# Side-chain variants of a nanobody against an acyl carrier protein

The acyl carrier protein from Pseudonocardiaceae posed a mixed chemical problem. Its site interleaved nonpolar side chains with aspartates and glutamates across helices and loops, so a binder had to cover greasy surface beside charges that are costly to strip of water.

Target sequence: MEDQVERIRAVISRVLGVEPERVGPDTSFLAELGADSMMLIELLANLEIEYDIEVDESELAHLVDLRSVLDVLARARQA

Starting binder, a 122-residue nanobody (VHH): EVQLVESGGGLVQPGRSLTLSCAASGFVSSDDVMGWYRQAPGKQRELVAAINSRREYYADSVKGRFTISRDNAKNSIYLQMNSLRPEDTALYYCALFALRDDGTDPELDVYWGQGTQVTVSS

All structures and outcomes here reflect a computational model's view of the interface, not laboratory measurements. Residues are numbered sequentially along each chain, not by an antibody scheme.

In the starting model, binder Val33 (CDR1) and Phe97 (CDR3) met target Ile41, while binder Arg55 (CDR2) formed salt bridges with target Asp36 and Glu42. The nanobody framework also took part, with Arg45 and Trp112 engaging target Glu57. Each design was made from, and compared with, the best design so far.

## Leu99Phe

In the computational screen, Leu99Phe was predicted to strengthen binding. The CDR3 leucine had only grazed target Leu30, whereas phenylalanine lay against target Ser37 and Ile41. The larger ring probably covered helical surface that leucine left open. The mutation was carried forward.

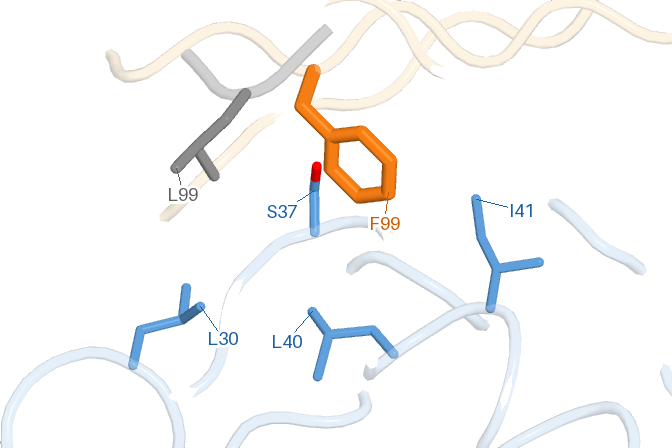
Leu99Phe, with the old side chain in gray, the new one in orange, and target Leu30, Ser37, Leu40 and Ile41 in blue. Here and below, any dashes link polar atoms that lie close in one sampled model; the text counts only contacts that most of the models share.

## Ala50Gly/Tyr57Asn

The predicted affinity of Ala50Gly/Tyr57Asn fell behind that of the best design so far. In CDR2, Gly50 kept little of alanine's contact with target Met38, and Asn57 met Met38 where tyrosine had met target Glu42. Binder Phe99 also lost target Ile41. Thinner packing was a plausible cause, although neither mutation was isolated. Both were dropped.

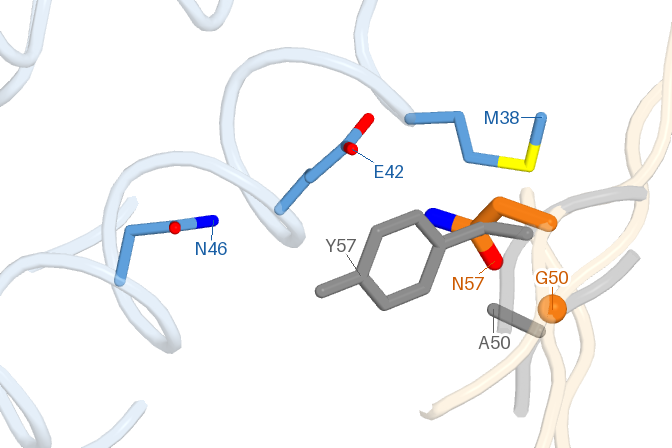
Ala50Gly/Tyr57Asn beside target Met38, Glu42 and Asn46.

## Asn52Ser/Pro106Glu

Introducing Asn52Ser/Pro106Glu left the modelled affinity about the same. Ser52 in CDR2 preserved the contact with target Met38, and Glu106 in CDR3, like proline, merely brushed target Ala61. The similar contacts matched the similar outcome, and the pair was not kept.

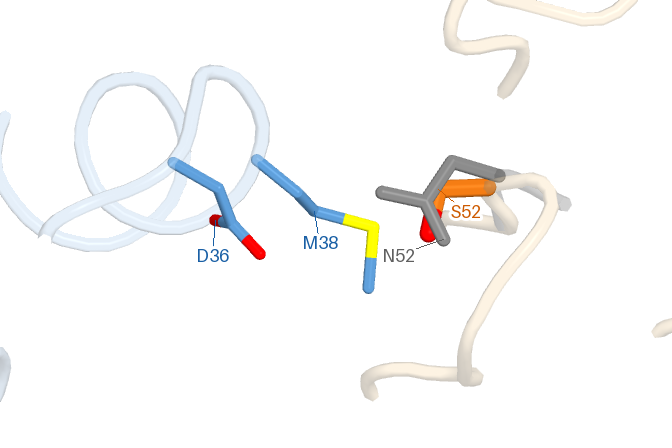
Asn52Ser near target Asp36 and Met38.

## Glu56Ala/Asp101Ile

With Glu56Ala/Asp101Ile, computed binding came out stronger. Position 56 in CDR2 stayed at the fringe of target Met38. In CDR3, Ile101 reached target Leu30, where aspartate had lacked a stable partner, and Pro106 gained contacts with target Ala61 and Val64. Added nonpolar contact could have helped, as could removing two negative charges facing an acidic protein. Both mutations were retained.

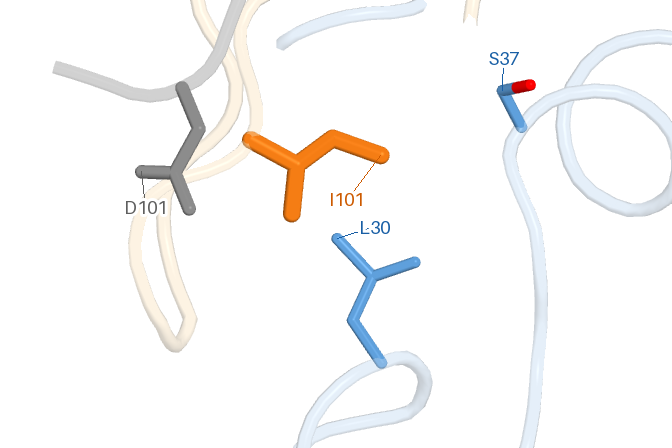
Asp101Ile with target Leu30 and Ser37.

## Val33Leu

The Val33Leu change in CDR1 decreased predicted affinity and was discarded. Leucine kept target Met38 and Ile41 but gave up Ser37. Target Ile41 also gained a contact with binder Leu47 while losing one with binder Phe99, suggesting that the longer side chain disturbed a closely fitted cluster.

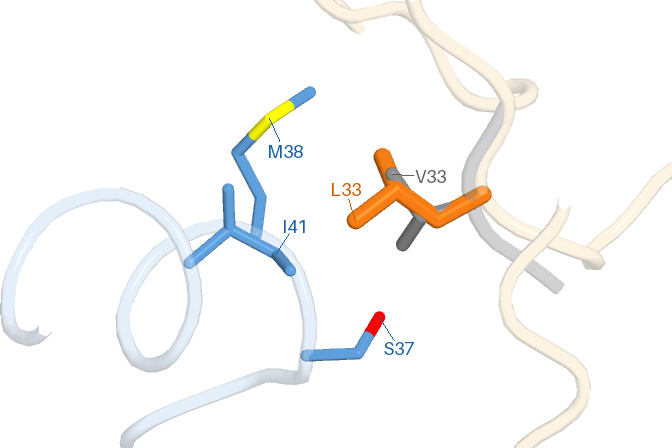
Val33Leu against target Ser37, Met38 and Ile41.

## Phe99Asn

Phe99Asn was predicted to weaken binding. The ring had spanned target Ser37, Ile41 and Leu60, whereas asparagine scarcely reached Ser37. Binder Arg45 also lost a hydrogen bond to the backbone of target Val55, and binder Phe97 lost target Glu57. A small polar amide appeared ill suited to this largely nonpolar patch, and Phe99 stayed.

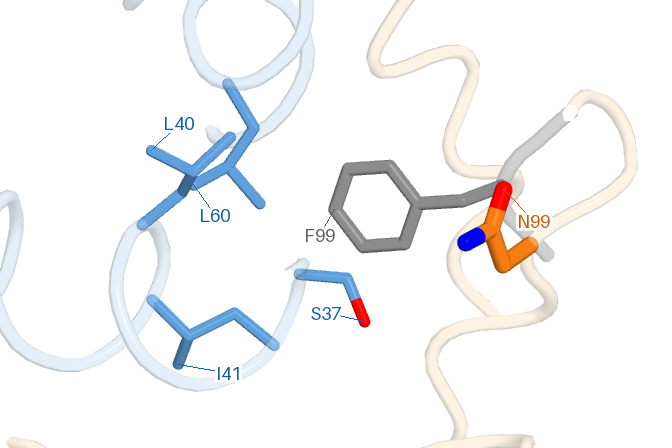
Phe99Asn among target Ser37, Leu40, Ile41 and Leu60.

## Asn52Asp/Tyr57Gly

The computed affinity of Asn52Asp/Tyr57Gly came out about even with the best design so far. Asp52 still touched target Met38 but brought a like charge close to target Asp36, and Gly57 surrendered most of the contact with target Glu42. The contacts did not explain why these apparent costs were tolerated. Neither mutation was adopted.

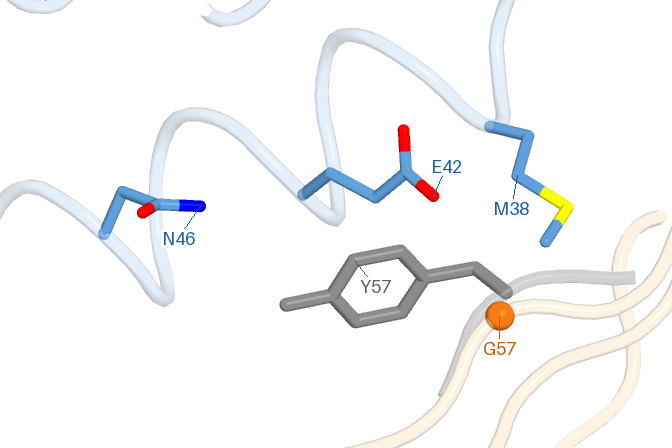
Tyr57Gly beside target Met38, Glu42 and Asn46.

## Gly103Ile

Introducing Gly103Ile into CDR3 lowered the expected affinity. Glycine had skimmed target Leu30; isoleucine found no lasting partner, and binder Pro106 lost target Leu30 and Ala61. Glycine may have allowed a loop shape that a branched residue could not adopt, and it remained in place.

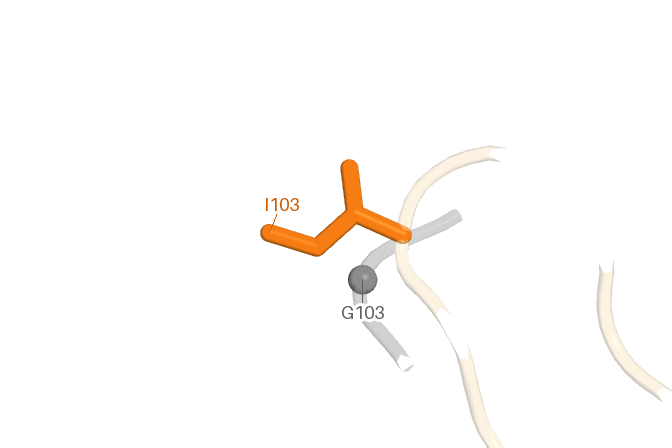
Gly103Ile, with no target residue near enough to be drawn.

## Phe97Ser/Phe99Asn

With Phe97Ser/Phe99Asn, predicted binding came out far weaker. The two CDR3 rings had together covered target Ser37, Ile41, Glu57 and Leu60. The variant could not be placed reliably on the target, so its contacts were unknown. Because the loss exceeded that for Phe99Asn alone, Phe97 probably mattered too. Both rings were kept.

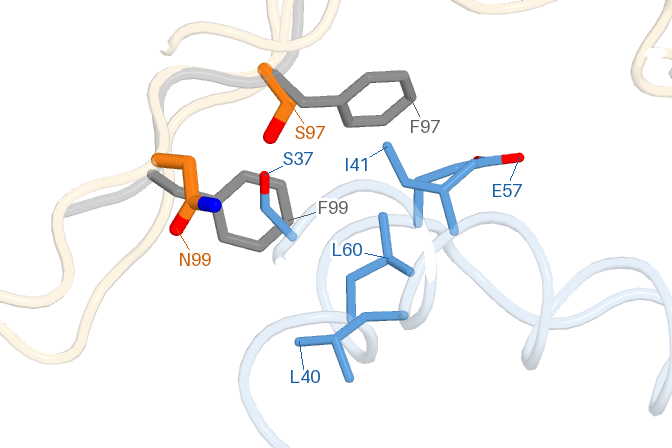
Phe97Ser/Phe99Asn laid onto the earlier design's pose, with target Ser37, Leu40, Ile41, Glu57 and Leu60.

## Asn52Asp/Thr104Val

The Asn52Asp/Thr104Val change did not appreciably alter modelled affinity. Asp52 again touched target Met38 near the like charge of Asp36. In CDR3, Val104 lost threonine's contact with target Ser28, while binder Arg45 gained a backbone hydrogen bond to target Glu54. These shifts may have been minor or may have cancelled, and the pair was set aside.

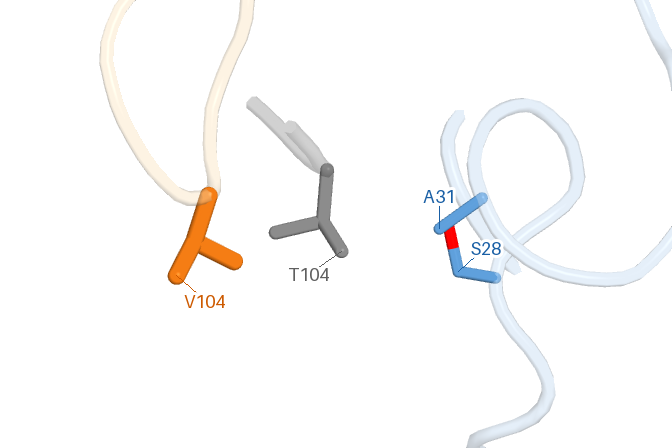
Thr104Val near target Ser28 and Ala31.

## Arg54Lys/Leu108Ile

Arg54Lys/Leu108Ile was predicted to leave binding essentially unchanged. Position 54 in CDR2 stayed positive and without a persistent target contact. In CDR3, Ile108 held target Leu60 and added Ala61, with no evident net benefit. These conservative mutations were not carried forward.

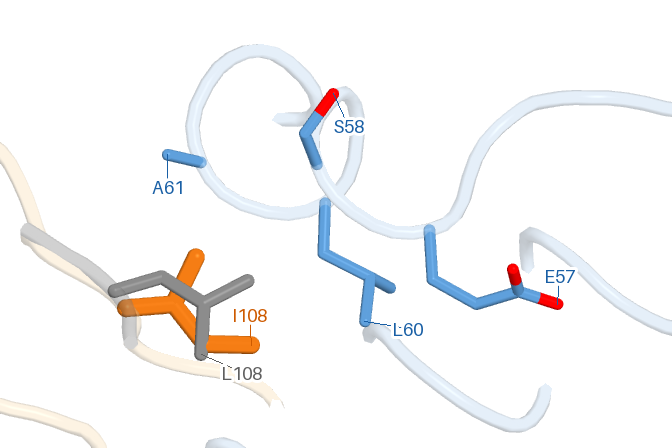
Leu108Ile with target Glu57, Ser58, Leu60 and Ala61.

## Arg55Asn/Phe99Leu

The predicted affinity of Arg55Asn/Phe99Leu fell far behind the best design so far. Asn55 lost the salt bridge to target Asp36 and most contact with Met38, while Leu99 retained target Ser37 but not Ile41 or Leu60. Smaller contact changes occurred elsewhere. Losing charge pairing and nonpolar coverage together probably accounted for the large drop, and the design was rejected.

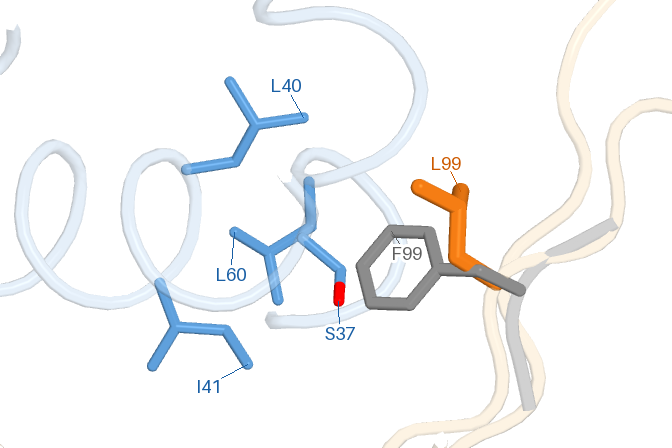
Phe99Leu among target Ser37, Leu40, Ile41 and Leu60.

## Pro106Ile

Introducing Pro106Ile raised the computed affinity. Isoleucine met the same target residues as proline, Leu30, Ala61 and Val64, while binder Arg45 lost its interactions with target Glu54 and Val55. The contacts alone therefore did not explain the gain, although isoleucine may have filled the nonpolar patch more snugly. The mutation was carried forward.

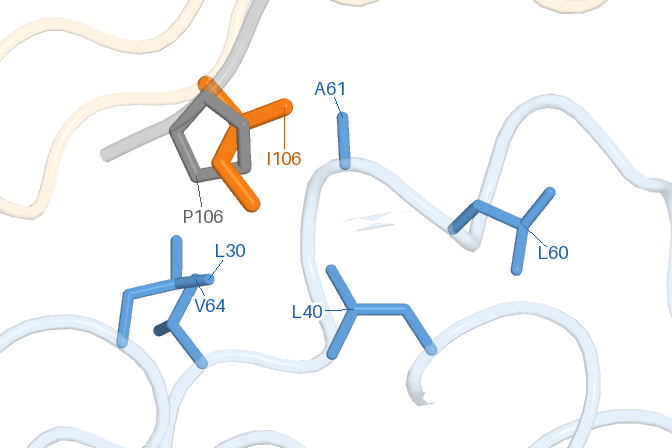
Pro106Ile with target Leu30, Leu40, Leu60, Ala61 and Val64.

## Ala50Val/Leu108Val

With Ala50Val/Leu108Val, modelled binding came out stronger. Val50 rested against target Met38, which alanine by then hardly reached, whereas the shorter Val108 loosened its contact with target Leu60. Hydrogen bonds appeared from binder Gln44 to the backbone of target Ile53 and from binder Tyr57 to target Asn46. Better coverage of Met38 may have contributed, but neither mutation was tested alone. Both were retained.

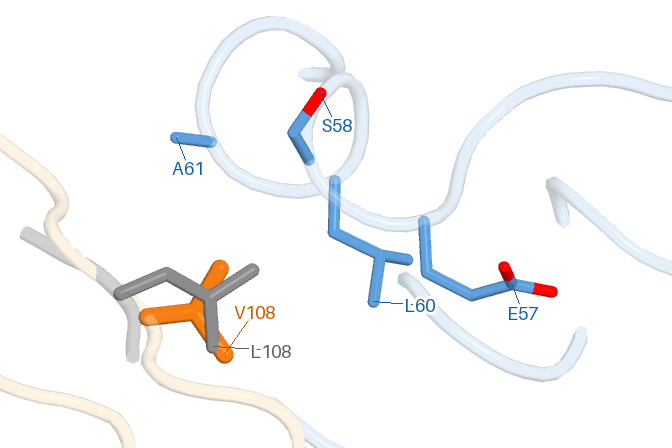
Leu108Val beside target Glu57, Ser58, Leu60 and Ala61.

## Tyr57Gly

The Tyr57Gly change made little difference to predicted affinity. Tyrosine had lain against target Glu42 and hydrogen-bonded to Asn46; glycine made only glancing contact with target Met38 and Glu42. As Asn52Asp/Tyr57Gly had suggested, the ring seemed dispensable despite its visible contacts. With nothing gained, Tyr57 stayed.

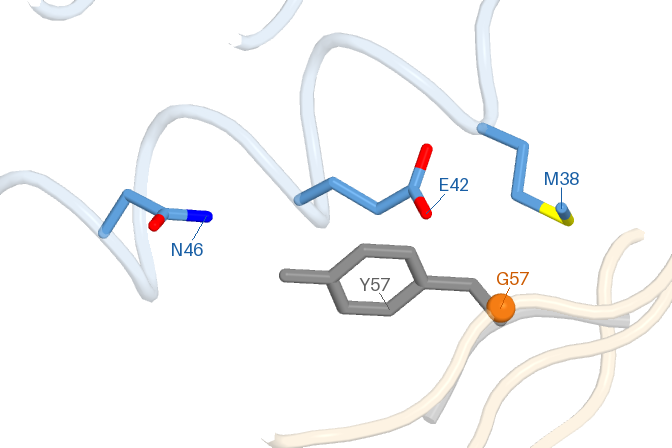
Tyr57Gly near target Met38, Glu42 and Asn46.

## Val33Met/Tyr57Thr

In the screen, Val33Met/Tyr57Thr was predicted to weaken binding. Met33 added target Ser37 to valine's contacts. Thr57 touched target Met38 and Glu42 and hydrogen-bonded to Glu42 instead of Asn46, while binder Arg55 lost its salt bridge to that glutamate. Crowding at position 33 would agree with Val33Leu, but the broken charge pair was another possible cause. Neither mutation was kept.

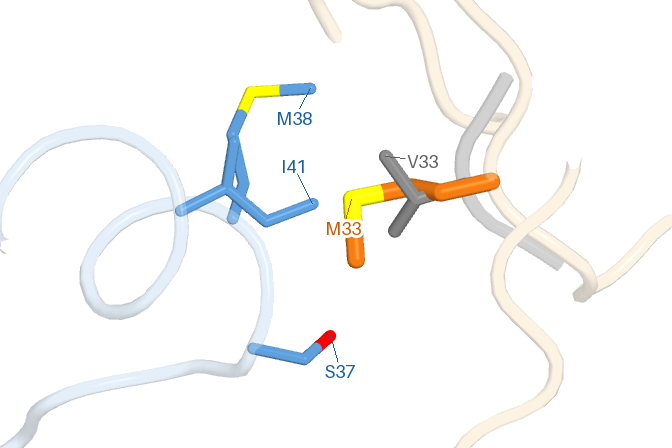
Val33Met against target Ser37, Met38 and Ile41.

## Ile101Val/Ile106Val

The expected affinity of Ile101Val/Ile106Val came out roughly level with the best design so far. Val101 still met target Leu30; Val106 lost that residue but held target Ala61 and Val64. Slightly smaller branched side chains apparently sufficed, though the isoleucines were retained.

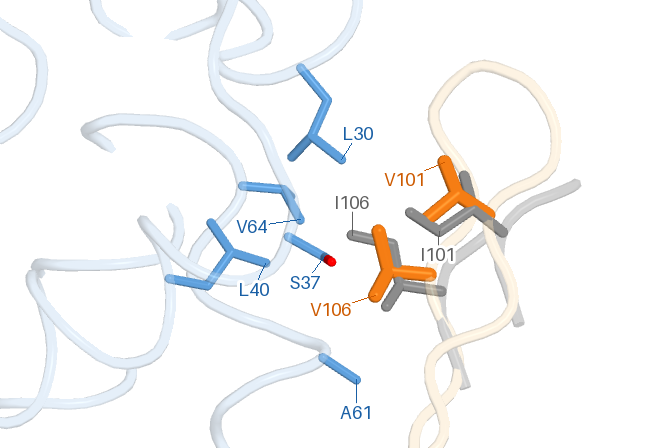
Ile101Val/Ile106Val with target Leu30, Ser37, Leu40, Ala61 and Val64.

## Arg55Met

Introducing Arg55Met lowered the predicted affinity. Methionine preserved contact with target Met38 but could not form the salt bridges to Asp36 and Glu42, and binder Gln44 lost its hydrogen bond to target Ile53. This suggested that arginine's charge mattered beyond its packing, and Arg55 was kept.

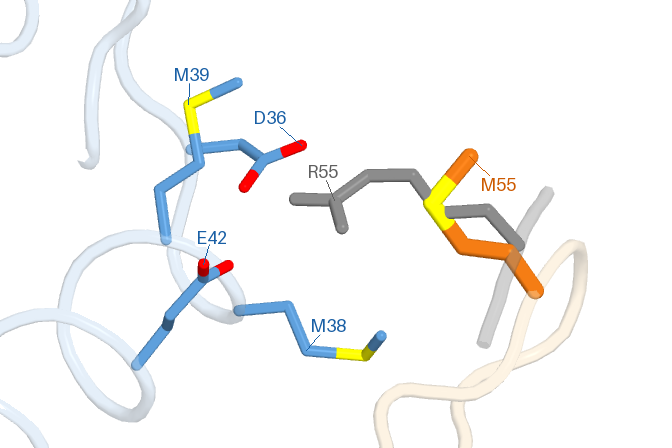
Arg55Met beside target Asp36, Met38, Met39 and Glu42.

## Ala50Val/Glu56Ala/Leu99Phe/Asp101Ile/Pro106Ile/Leu108Val

The best design overall combined these six mutations. It was predicted to bind far more strongly than the starting nanobody, and its interface was modelled with confidence.

Final sequence: EVQLVESGGGLVQPGRSLTLSCAASGFVSSDDVMGWYRQAPGKQRELVAVINSRRAYYADSVKGRFTISRDNAKNSIYLQMNSLRPEDTALYYCALFAFRIDGTDIEVDVYWGQGTQVTVSS

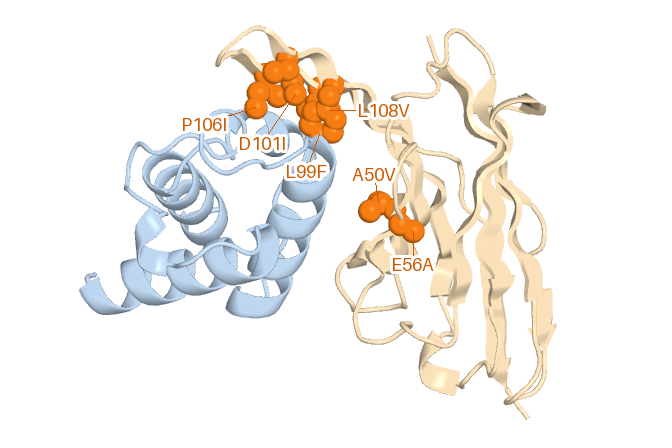
The whole final complex, with the target in pale blue, the binder in pale orange, and side chains that differ from the start as orange spheres.

## What the predictions favored

The predictions favored an aromatic center, with binder Phe97 and Phe99 over target Ile41 and Leu60. Beside it they favored branched nonpolar residues at binder positions 101 and 106, covering target Leu30, Ala61 and Val64; a pair of valines served about as well as a pair of isoleucines. Near target Met38, the best design had compact valines at binder positions 33 and 50, although Val50 was assessed only together with Val108.

At the acidic edge, the models preferred a positive side chain at binder position 55, where arginine paired with target Asp36 and Glu42. Framework Gln44, Arg45 and Trp112 engaged target Ile53, Glu54 and Glu57 but were never varied. Binder position 52 tolerated serine or aspartate in paired mutations, and position 57 tolerated glycine.

The changes to avoid in the binder, according to these predictions, were smaller or polar replacements for the central phenylalanines, longer side chains at position 33, loss of the charge at position 55, and a bulky branched residue in place of Gly103.